# Fitting a nanobody to a DUF861 domain

How can a binder satisfy a site where acidic side chains sit beside oily ones? Covering hydrophobic surface is generally favorable, but burying a carboxylate without a partner is costly. The DUF861 domain-containing protein from an Actinomycetes bacterium poses this problem, here to a 120-residue nanobody. Every structure and binding outcome below is computed; none is measured.

Target sequence: MSGTTIPHLNVHDTEWAPMELGHESILYRSADRLRIAGTFKESGTLRLLMPFDEFVYVIAGTVTMTNHDVDQTFTAGPGEAFWVMQGSDVTWTMSDDFHDITVLISDTPMSG

Starting nanobody: QVQLQESGGGLVQPGGSLRLSCTASESLDDNVRVGWYRQISGKERELVARIKGSGSSTDYSDSVKGRFTITRDNTKNTVYLQMNSLKRGDTAVYYCNARVSFRSQDIHIWGQGTQVTVSS

Modelled complex:
Amino acid sequence: MSGTTIPHLNVHDTEWAPMELGHESILYRSADRLRIAGTFKESGTLRLLMPFDEFVYVIAGTVTMTNHDVDQTFTAGPGEAFWVMQGSDVTWTMSDDFHDITVLISDTPMSG
Amino acid sequence: QVQLQESGGGLVQPGGSLRLSCTASESLDDNVRVGWYRQISGKERELVARIKGSGSSTDYSDSVKGRFTITRDNTKNTVYLQMNSLKRGDTAVYYCNARVSFRSQDIHIWGQGTQVTVSS
């Protein structure tokens, strides 16, 4: 019999913690640190080689994604979803009101 | 992916000066923190100096305060470490580092390192 509770939150009524690019509310972090789920309010532009897979569902605002590996660019707004694969060379351009819910999956332990 | 290249290391006498340069292969976003770490032989890498992409916020280790100055020239995608009043204890490999924070995860990009030797 499992003693683990089911974590849950309301993305519109949750406790926010500050982070570098905005605010976060973490729903779940696996014990092995390979999986994180949470909701984020971030803005700005950054380019990185993705250190994890990430499922994204946009709640508010917009994000423009540029995948430099194949010259793909798209913009996602509320109700749209996408998956970014670990190792992708991408630029995220997030509006000032950008808000999403995500799952992060890595083959190496994540911090935080 | 952004790549970092250090230069400016070398041999210098105690009391001397060196200027290290770290050039990024492309423009760095304002939210990227760029800095210098050093590895003294037999020790772990330690922070020396760090500057935010805007250039307005700097952070120095206690051992270098007043002697080292970090600056950033965004037109050249370059961060400089001016090292004055060098001491034998400053001998180390100096590494440029860019820190990107995303989803509360710190992603570090490291240069290859440049040797600084303070010796008479």

Numbering runs sequentially along each chain, not by an antibody scheme. Each round edits the parent, the best design so far, and edits are carried forward only if predicted binding improves.

## Round 1

The binder's Arg103, in CDR3, forms salt bridges with the target's Glu42, Glu54 and Asp100 and packs against Phe40, Phe52 and Leu104. If p.Arg103Lys were the only change, would binding stay the same?

Result: Yes, it is predicted to stay about the same. Lysine loses some packing but keeps all three salt bridges, suggesting that charge matters more than exact shape.

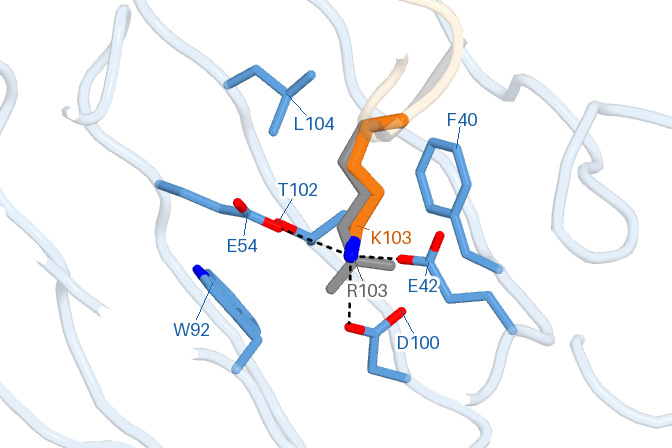
p.Arg103Lys near target Glu42, Glu54 and Asp100, with the old side chain gray, the new one orange and target residues blue. Throughout, dashed lines are the polar contacts of just the one model drawn; the discussion ignores those that don't recur across predictions.

## Round 2

In CDR3, Ser101 rests against the target's Glu20, and Phe102 against its Leu46, Leu48, Met50, Phe52 and Trp92. After p.Ser101Leu and p.Phe102Ile, does the binder bind more or less avidly?

Result: Far less avidly, the prediction suggests. No reliable pose emerges, so contacts cannot show which edit is responsible.

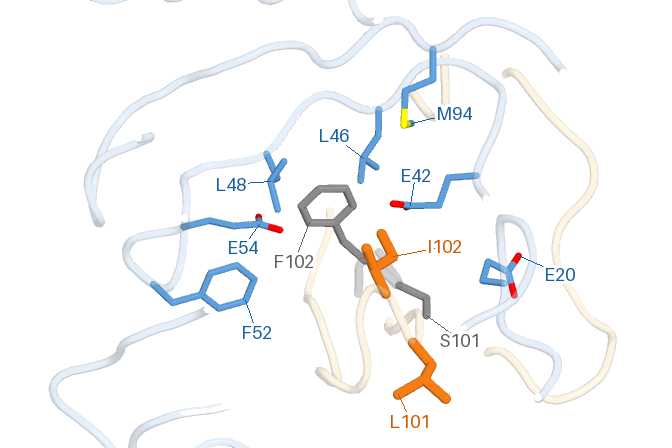
p.Ser101Leu and p.Phe102Ile with target Glu20, Leu46, Leu48 and Phe52.

## Round 3

Phe102 occupies that hydrophobic patch, while Ile107, also in CDR3, touches the target's Leu48 and Pro51. Do p.Phe102Tyr and p.Ile107Asn improve, impair or maintain binding?

Result: They likely maintain predicted binding. Tyr102 keeps the packing and hydrogen-bonds to target Glu54; Asn107 trades its packing for a hydrogen bond to the backbone of target Leu49. Gains and losses may cancel.

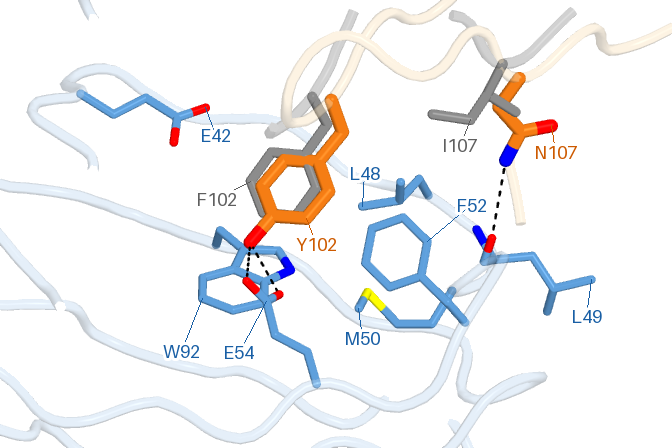
p.Phe102Tyr and p.Ile107Asn with target Leu48, Leu49, Glu54 and Trp92.

## Round 4

Arg103 pairs with the acidic cluster. Its CDR3 neighbor Gln105 packs against the target's Phe52, Met110 and Ser111, hydrogen-bonding to the last. With p.Arg103Ile and p.Gln105Leu, would binding stay the same?

Result: No, predicted binding falls sharply, with no dependable pose. Neither hydrocarbon side chain can supply the original polar bonds, a plausible cause, though their effects cannot be separated.

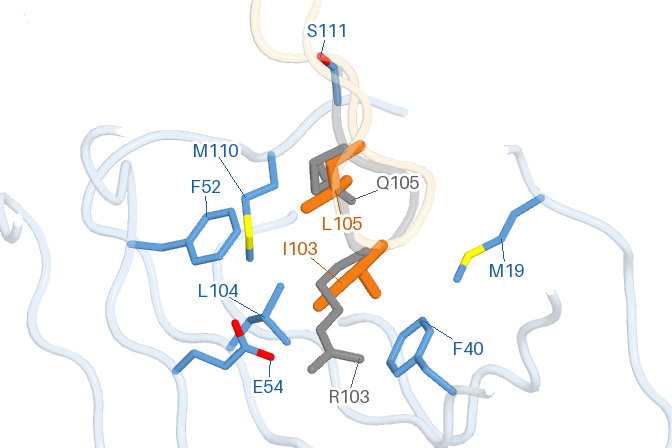
p.Arg103Ile and p.Gln105Leu with target Phe40, Glu54, Met110 and Ser111.

## Round 5

Ser104, in CDR3, hydrogen-bonds to the target's Glu24. After p.Ser104Phe, is binding more or less avid?

Result: Less avid, by prediction, and the pose is uncertain. The ring may be too bulky for this spot.

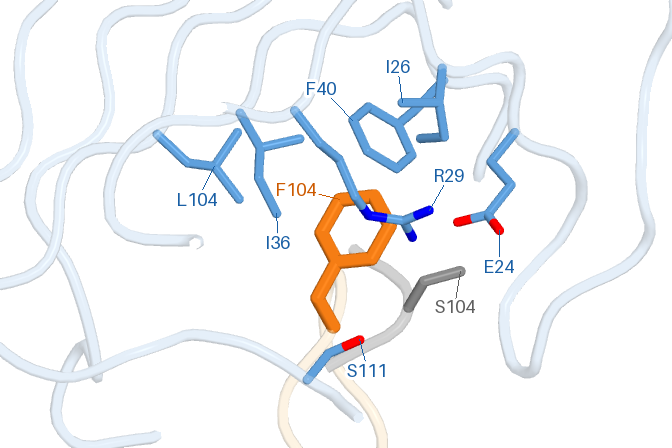
p.Ser104Phe with target Glu24, Ile36 and Phe40.

## Round 6

Ser101 lies against the target's Glu20. Does p.Ser101Leu alone improve, impair or maintain binding?

Result: It likely impairs predicted binding, leaving no trustworthy pose. A larger, oily group may suit the carboxylate poorly. The drop is smaller than in round 2, hinting that Ile102 adds to that loss.

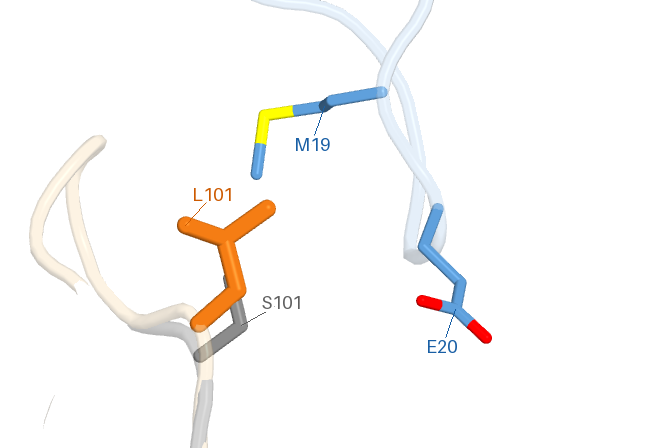
p.Ser101Leu with target Met19 and Glu20.

## Round 7

Asp29, in CDR1, hydrogen-bonds to the backbone of the target's Arg47, and Ser104 to its Glu24. With p.Asp29Tyr and p.Ser104Gly, would binding stay the same?

Result: No, it is predicted to increase, and this becomes the parent. Tyr29 packs against target Thr45 and Leu46, while Gly104 only grazes Met19, Glu24 and Ser111. The ring may cover more strand surface and glycine may relax the loop, but neither is tested alone.

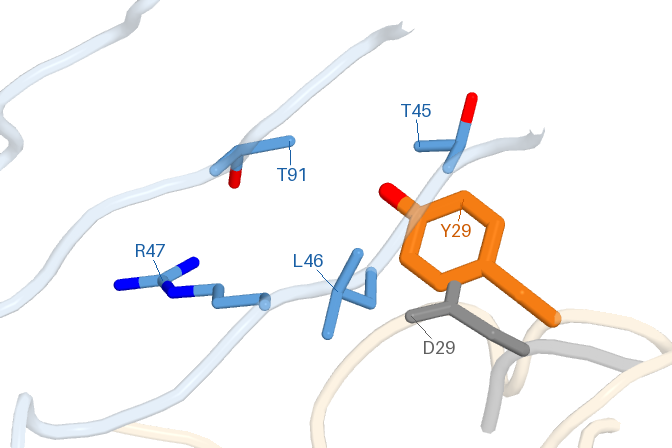
p.Asp29Tyr with target Thr45, Leu46, Arg47 and Thr91.

## Round 8

Arg33, in CDR1, forms a salt bridge with the target's Glu20. After p.Arg33Tyr, is binding more or less avid?

Result: More avid, the model indicates, so the edit is kept. Tyr33 scarcely reaches Glu20, and the contacts do not explain the gain. Perhaps the bridge is redundant, since the binder's Arg99 also pairs with Glu20.

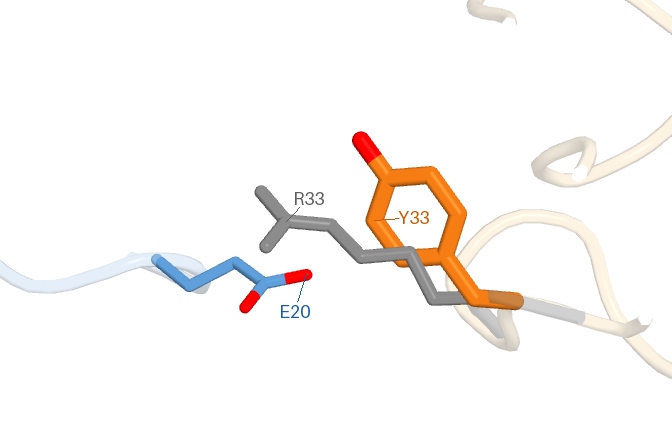
p.Arg33Tyr with target Glu20.

## Round 9

Val100, in CDR3, packs against the target's Leu46, and Arg103 holds the three acids. Do p.Val100Ser and p.Arg103Met improve, impair or maintain binding?

Result: They likely impair predicted binding severely. Ser100 hardly meets Leu46. Met103 keeps contact with target Phe40 and a backbone hydrogen bond to Glu42, but no salt bridges. Unpaired acids are a probable cost, and lost packing may add to it.

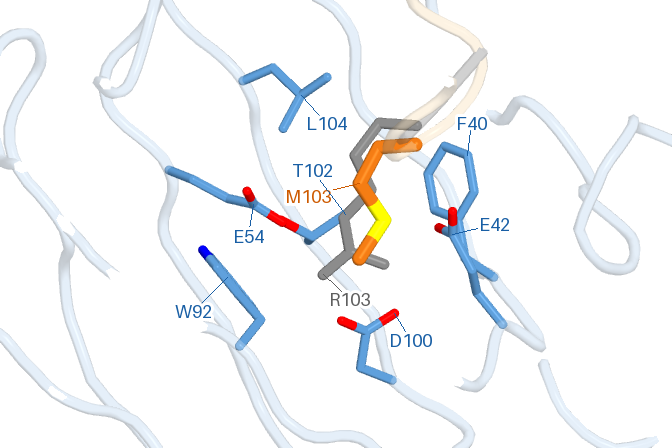
p.Arg103Met with target Phe40, Glu42, Glu54 and Asp100.

## Round 10

Gly104 lightly brushes the target's Met19, Glu24 and Ser111. If p.Gly104Leu were the only change, would binding stay the same?

Result: No, it is expected to decrease. Leucine packs against target Glu24 and Gly112, but the binder's Arg103 loses its backbone hydrogen bond to Glu42. As with phenylalanine, bulk here seems to unsettle the loop.

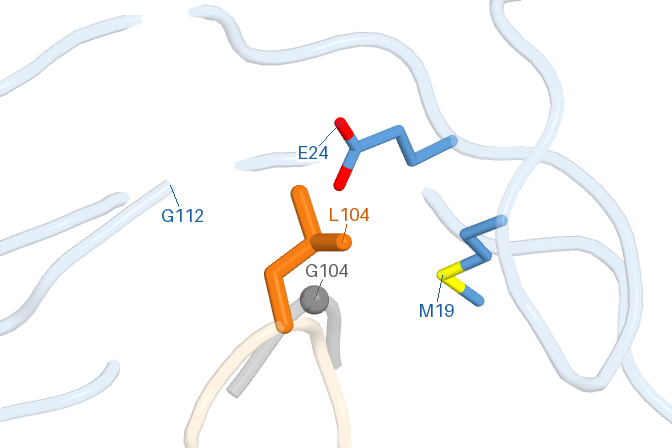
p.Gly104Leu with target Met19, Glu24 and Gly112.

## Round 11

Phe102's contacts on the target now include Glu42, Leu46, Leu48, Trp92 and Met94. After p.Phe102Leu, is binding more or less avid?

Result: Apparently neither; predicted binding looks unchanged. Leucine packs against target Leu46, Leu48, Met50 and Trp92, so an aromatic ring seems optional. Its shape may fit better than that of the beta-branched isoleucine in round 2.

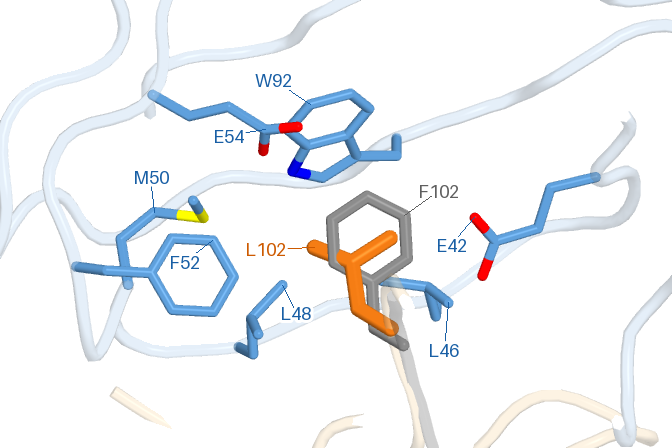
p.Phe102Leu with target Leu46, Leu48, Met50 and Trp92.

## Round 12

Asn31, in CDR1, touches the target's Leu21. Does p.Asn31Thr improve, impair or maintain binding?

Result: It likely maintains predicted binding. Threonine makes the same contact, which apparently does not need the amide.

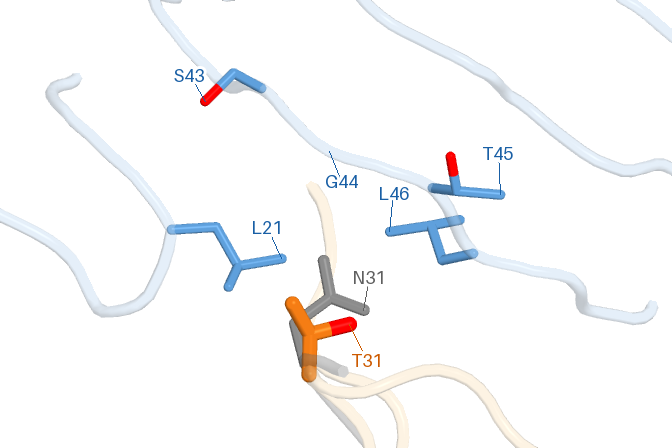
p.Asn31Thr with target Leu21 and Thr45.

## Round 13

Gly53, in CDR2, makes no lasting contact with the target. If p.Gly53Leu were the only change, would binding stay the same?

Result: No, it is computed to increase, giving a new parent. Leu53 has no stable contact either, although the binder's Tyr29 gains packing against target Arg47. An indirect effect on loop shape is possible, but the contacts leave the cause open.

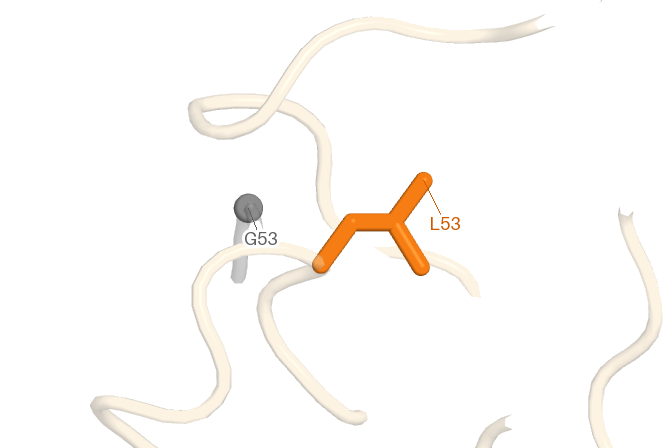
p.Gly53Leu, with no target residue near enough to draw.

## Round 14

In CDR3, Arg99 forms a salt bridge with the target's Glu20, and Ser101 packs against the same residue. After p.Arg99Lys and p.Ser101Asn, is binding more or less avid?

Result: Less avid, according to the prediction. Both contacts persist, but the binder's Lys52 loses its own bridge to Glu20, and Tyr29 and Phe102 lose some packing. Either edit might disturb the surrounding fit.

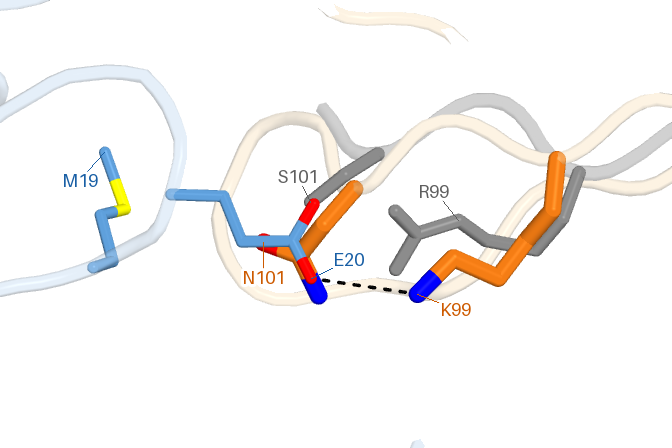
p.Arg99Lys and p.Ser101Asn with target Met19 and Glu20.

## Round 15

Arg103 bridges the acidic cluster, and Ile107 lies against the target's Leu48 and Pro51. Do p.Arg103Tyr and p.Ile107Phe improve, impair or maintain binding?

Result: They likely impair predicted binding greatly. Tyr103 packs extensively and hydrogen-bonds to target Glu54 and Asp100, while Phe107 retains only Pro51. Neutral hydrogen bonds seem a poor substitute for charge, though Phe107 may share responsibility.

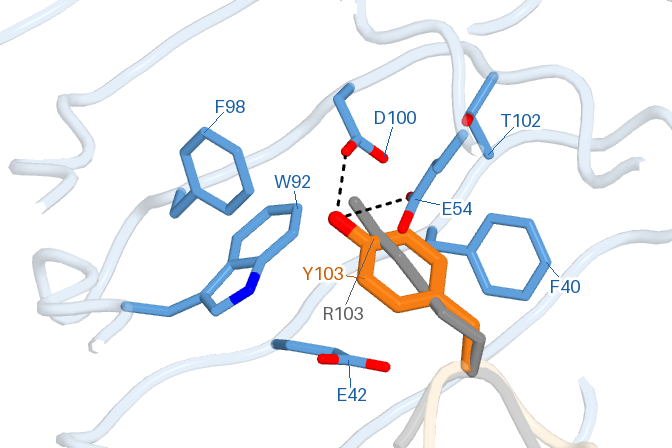
p.Arg103Tyr with target Phe40, Glu42, Glu54 and Asp100.

## Round 16

Tyr29 lies across the target's Thr45, Leu46, Arg47 and Thr91. If p.Tyr29His were the only change, would binding stay the same?

Result: No, it is predicted to decrease. Histidine contacts only Thr45, through packing and a backbone hydrogen bond. Tyrosine's broader coverage seems worth more than that bond.

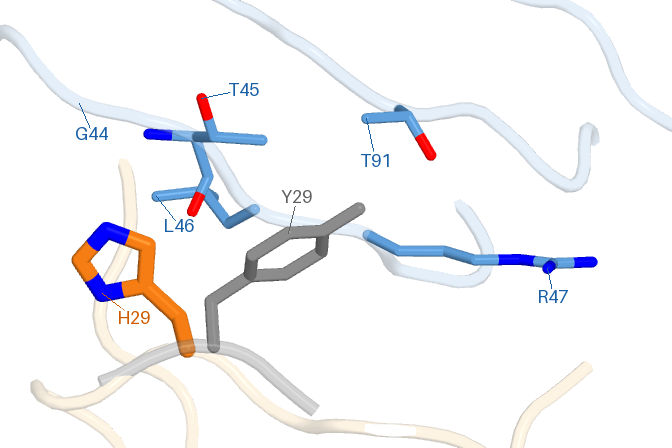
p.Tyr29His with target Thr45, Leu46, Arg47 and Thr91.

## Round 17

Gln105 packs against the target's Phe52, Met110 and Ser111, hydrogen-bonding to Ser111's side chain and backbone. After p.Gln105Gly, is binding more or less avid?

Result: Less avid, in the model. Glycine only skims these residues and the pose shifts. Tyr29 gains contacts, but the binder's Gln1 and Glu26 lose their respective bonds to target Asp89 and Arg47. Glutamine probably helps fix the binder's orientation.

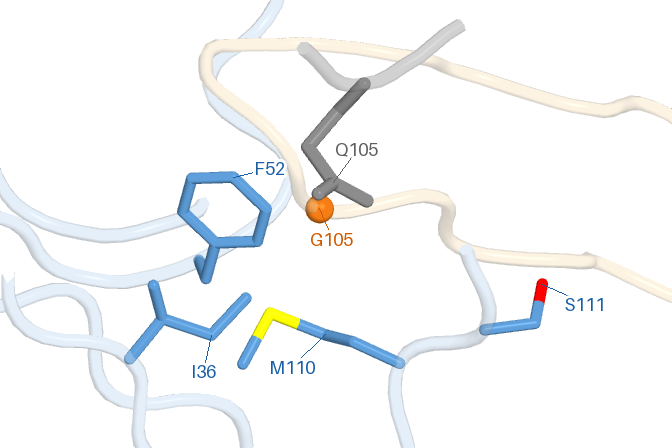
p.Gln105Gly with target Ile36, Phe52, Met110 and Ser111.

## What this target wants

The best design comes from round 13 and carries p.Asp29Tyr, p.Arg33Tyr, p.Gly53Leu and p.Ser104Gly. It is predicted to bind far better than the start, with a confidently modelled interface.

Final nanobody: QVQLQESGGGLVQPGGSLRLSCTASESLYDNVYVGWYRQISGKERELVARIKLSGSSTDYSDSVKGRFTITRDNTKNTVYLQMNSLKRGDTAVYYCNARVSFRGQDIHIWGQGTQVTVSS

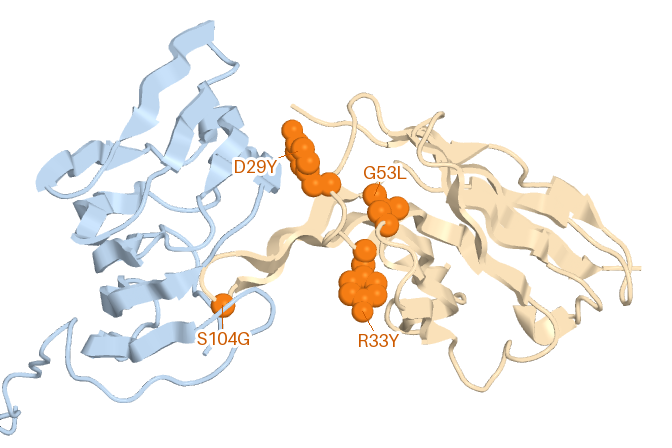
The final complex, with the target pale blue, the binder pale orange and side chains that differ from the start as orange spheres.

The predictions favor an interface carried by CDR3. Binder position 103 wants a positive charge, arginine or lysine, facing the target's Glu42, Glu54 and Asp100. Position 102 wants a hydrophobic side chain against target Leu46, Leu48 and Trp92: phenylalanine or leucine serves, as does tyrosine alongside Asn107. Glutamine at 105 anchors the loop at target Ser111, while positions 101 and 104 do best small.

Outside CDR3, the predictions favor tyrosine at 29 spanning target Thr45 to Arg47, plus Tyr33 and Leu53 for reasons that remain unclear. The binder's Lys52 and Arg99 pair with target Glu20.

They disfavor bulk at 101 or 104, histidine at 29 and glycine at 105. Above all, they argue against a neutral residue at 103: every such variant fares far worse, although each also carries a second edit.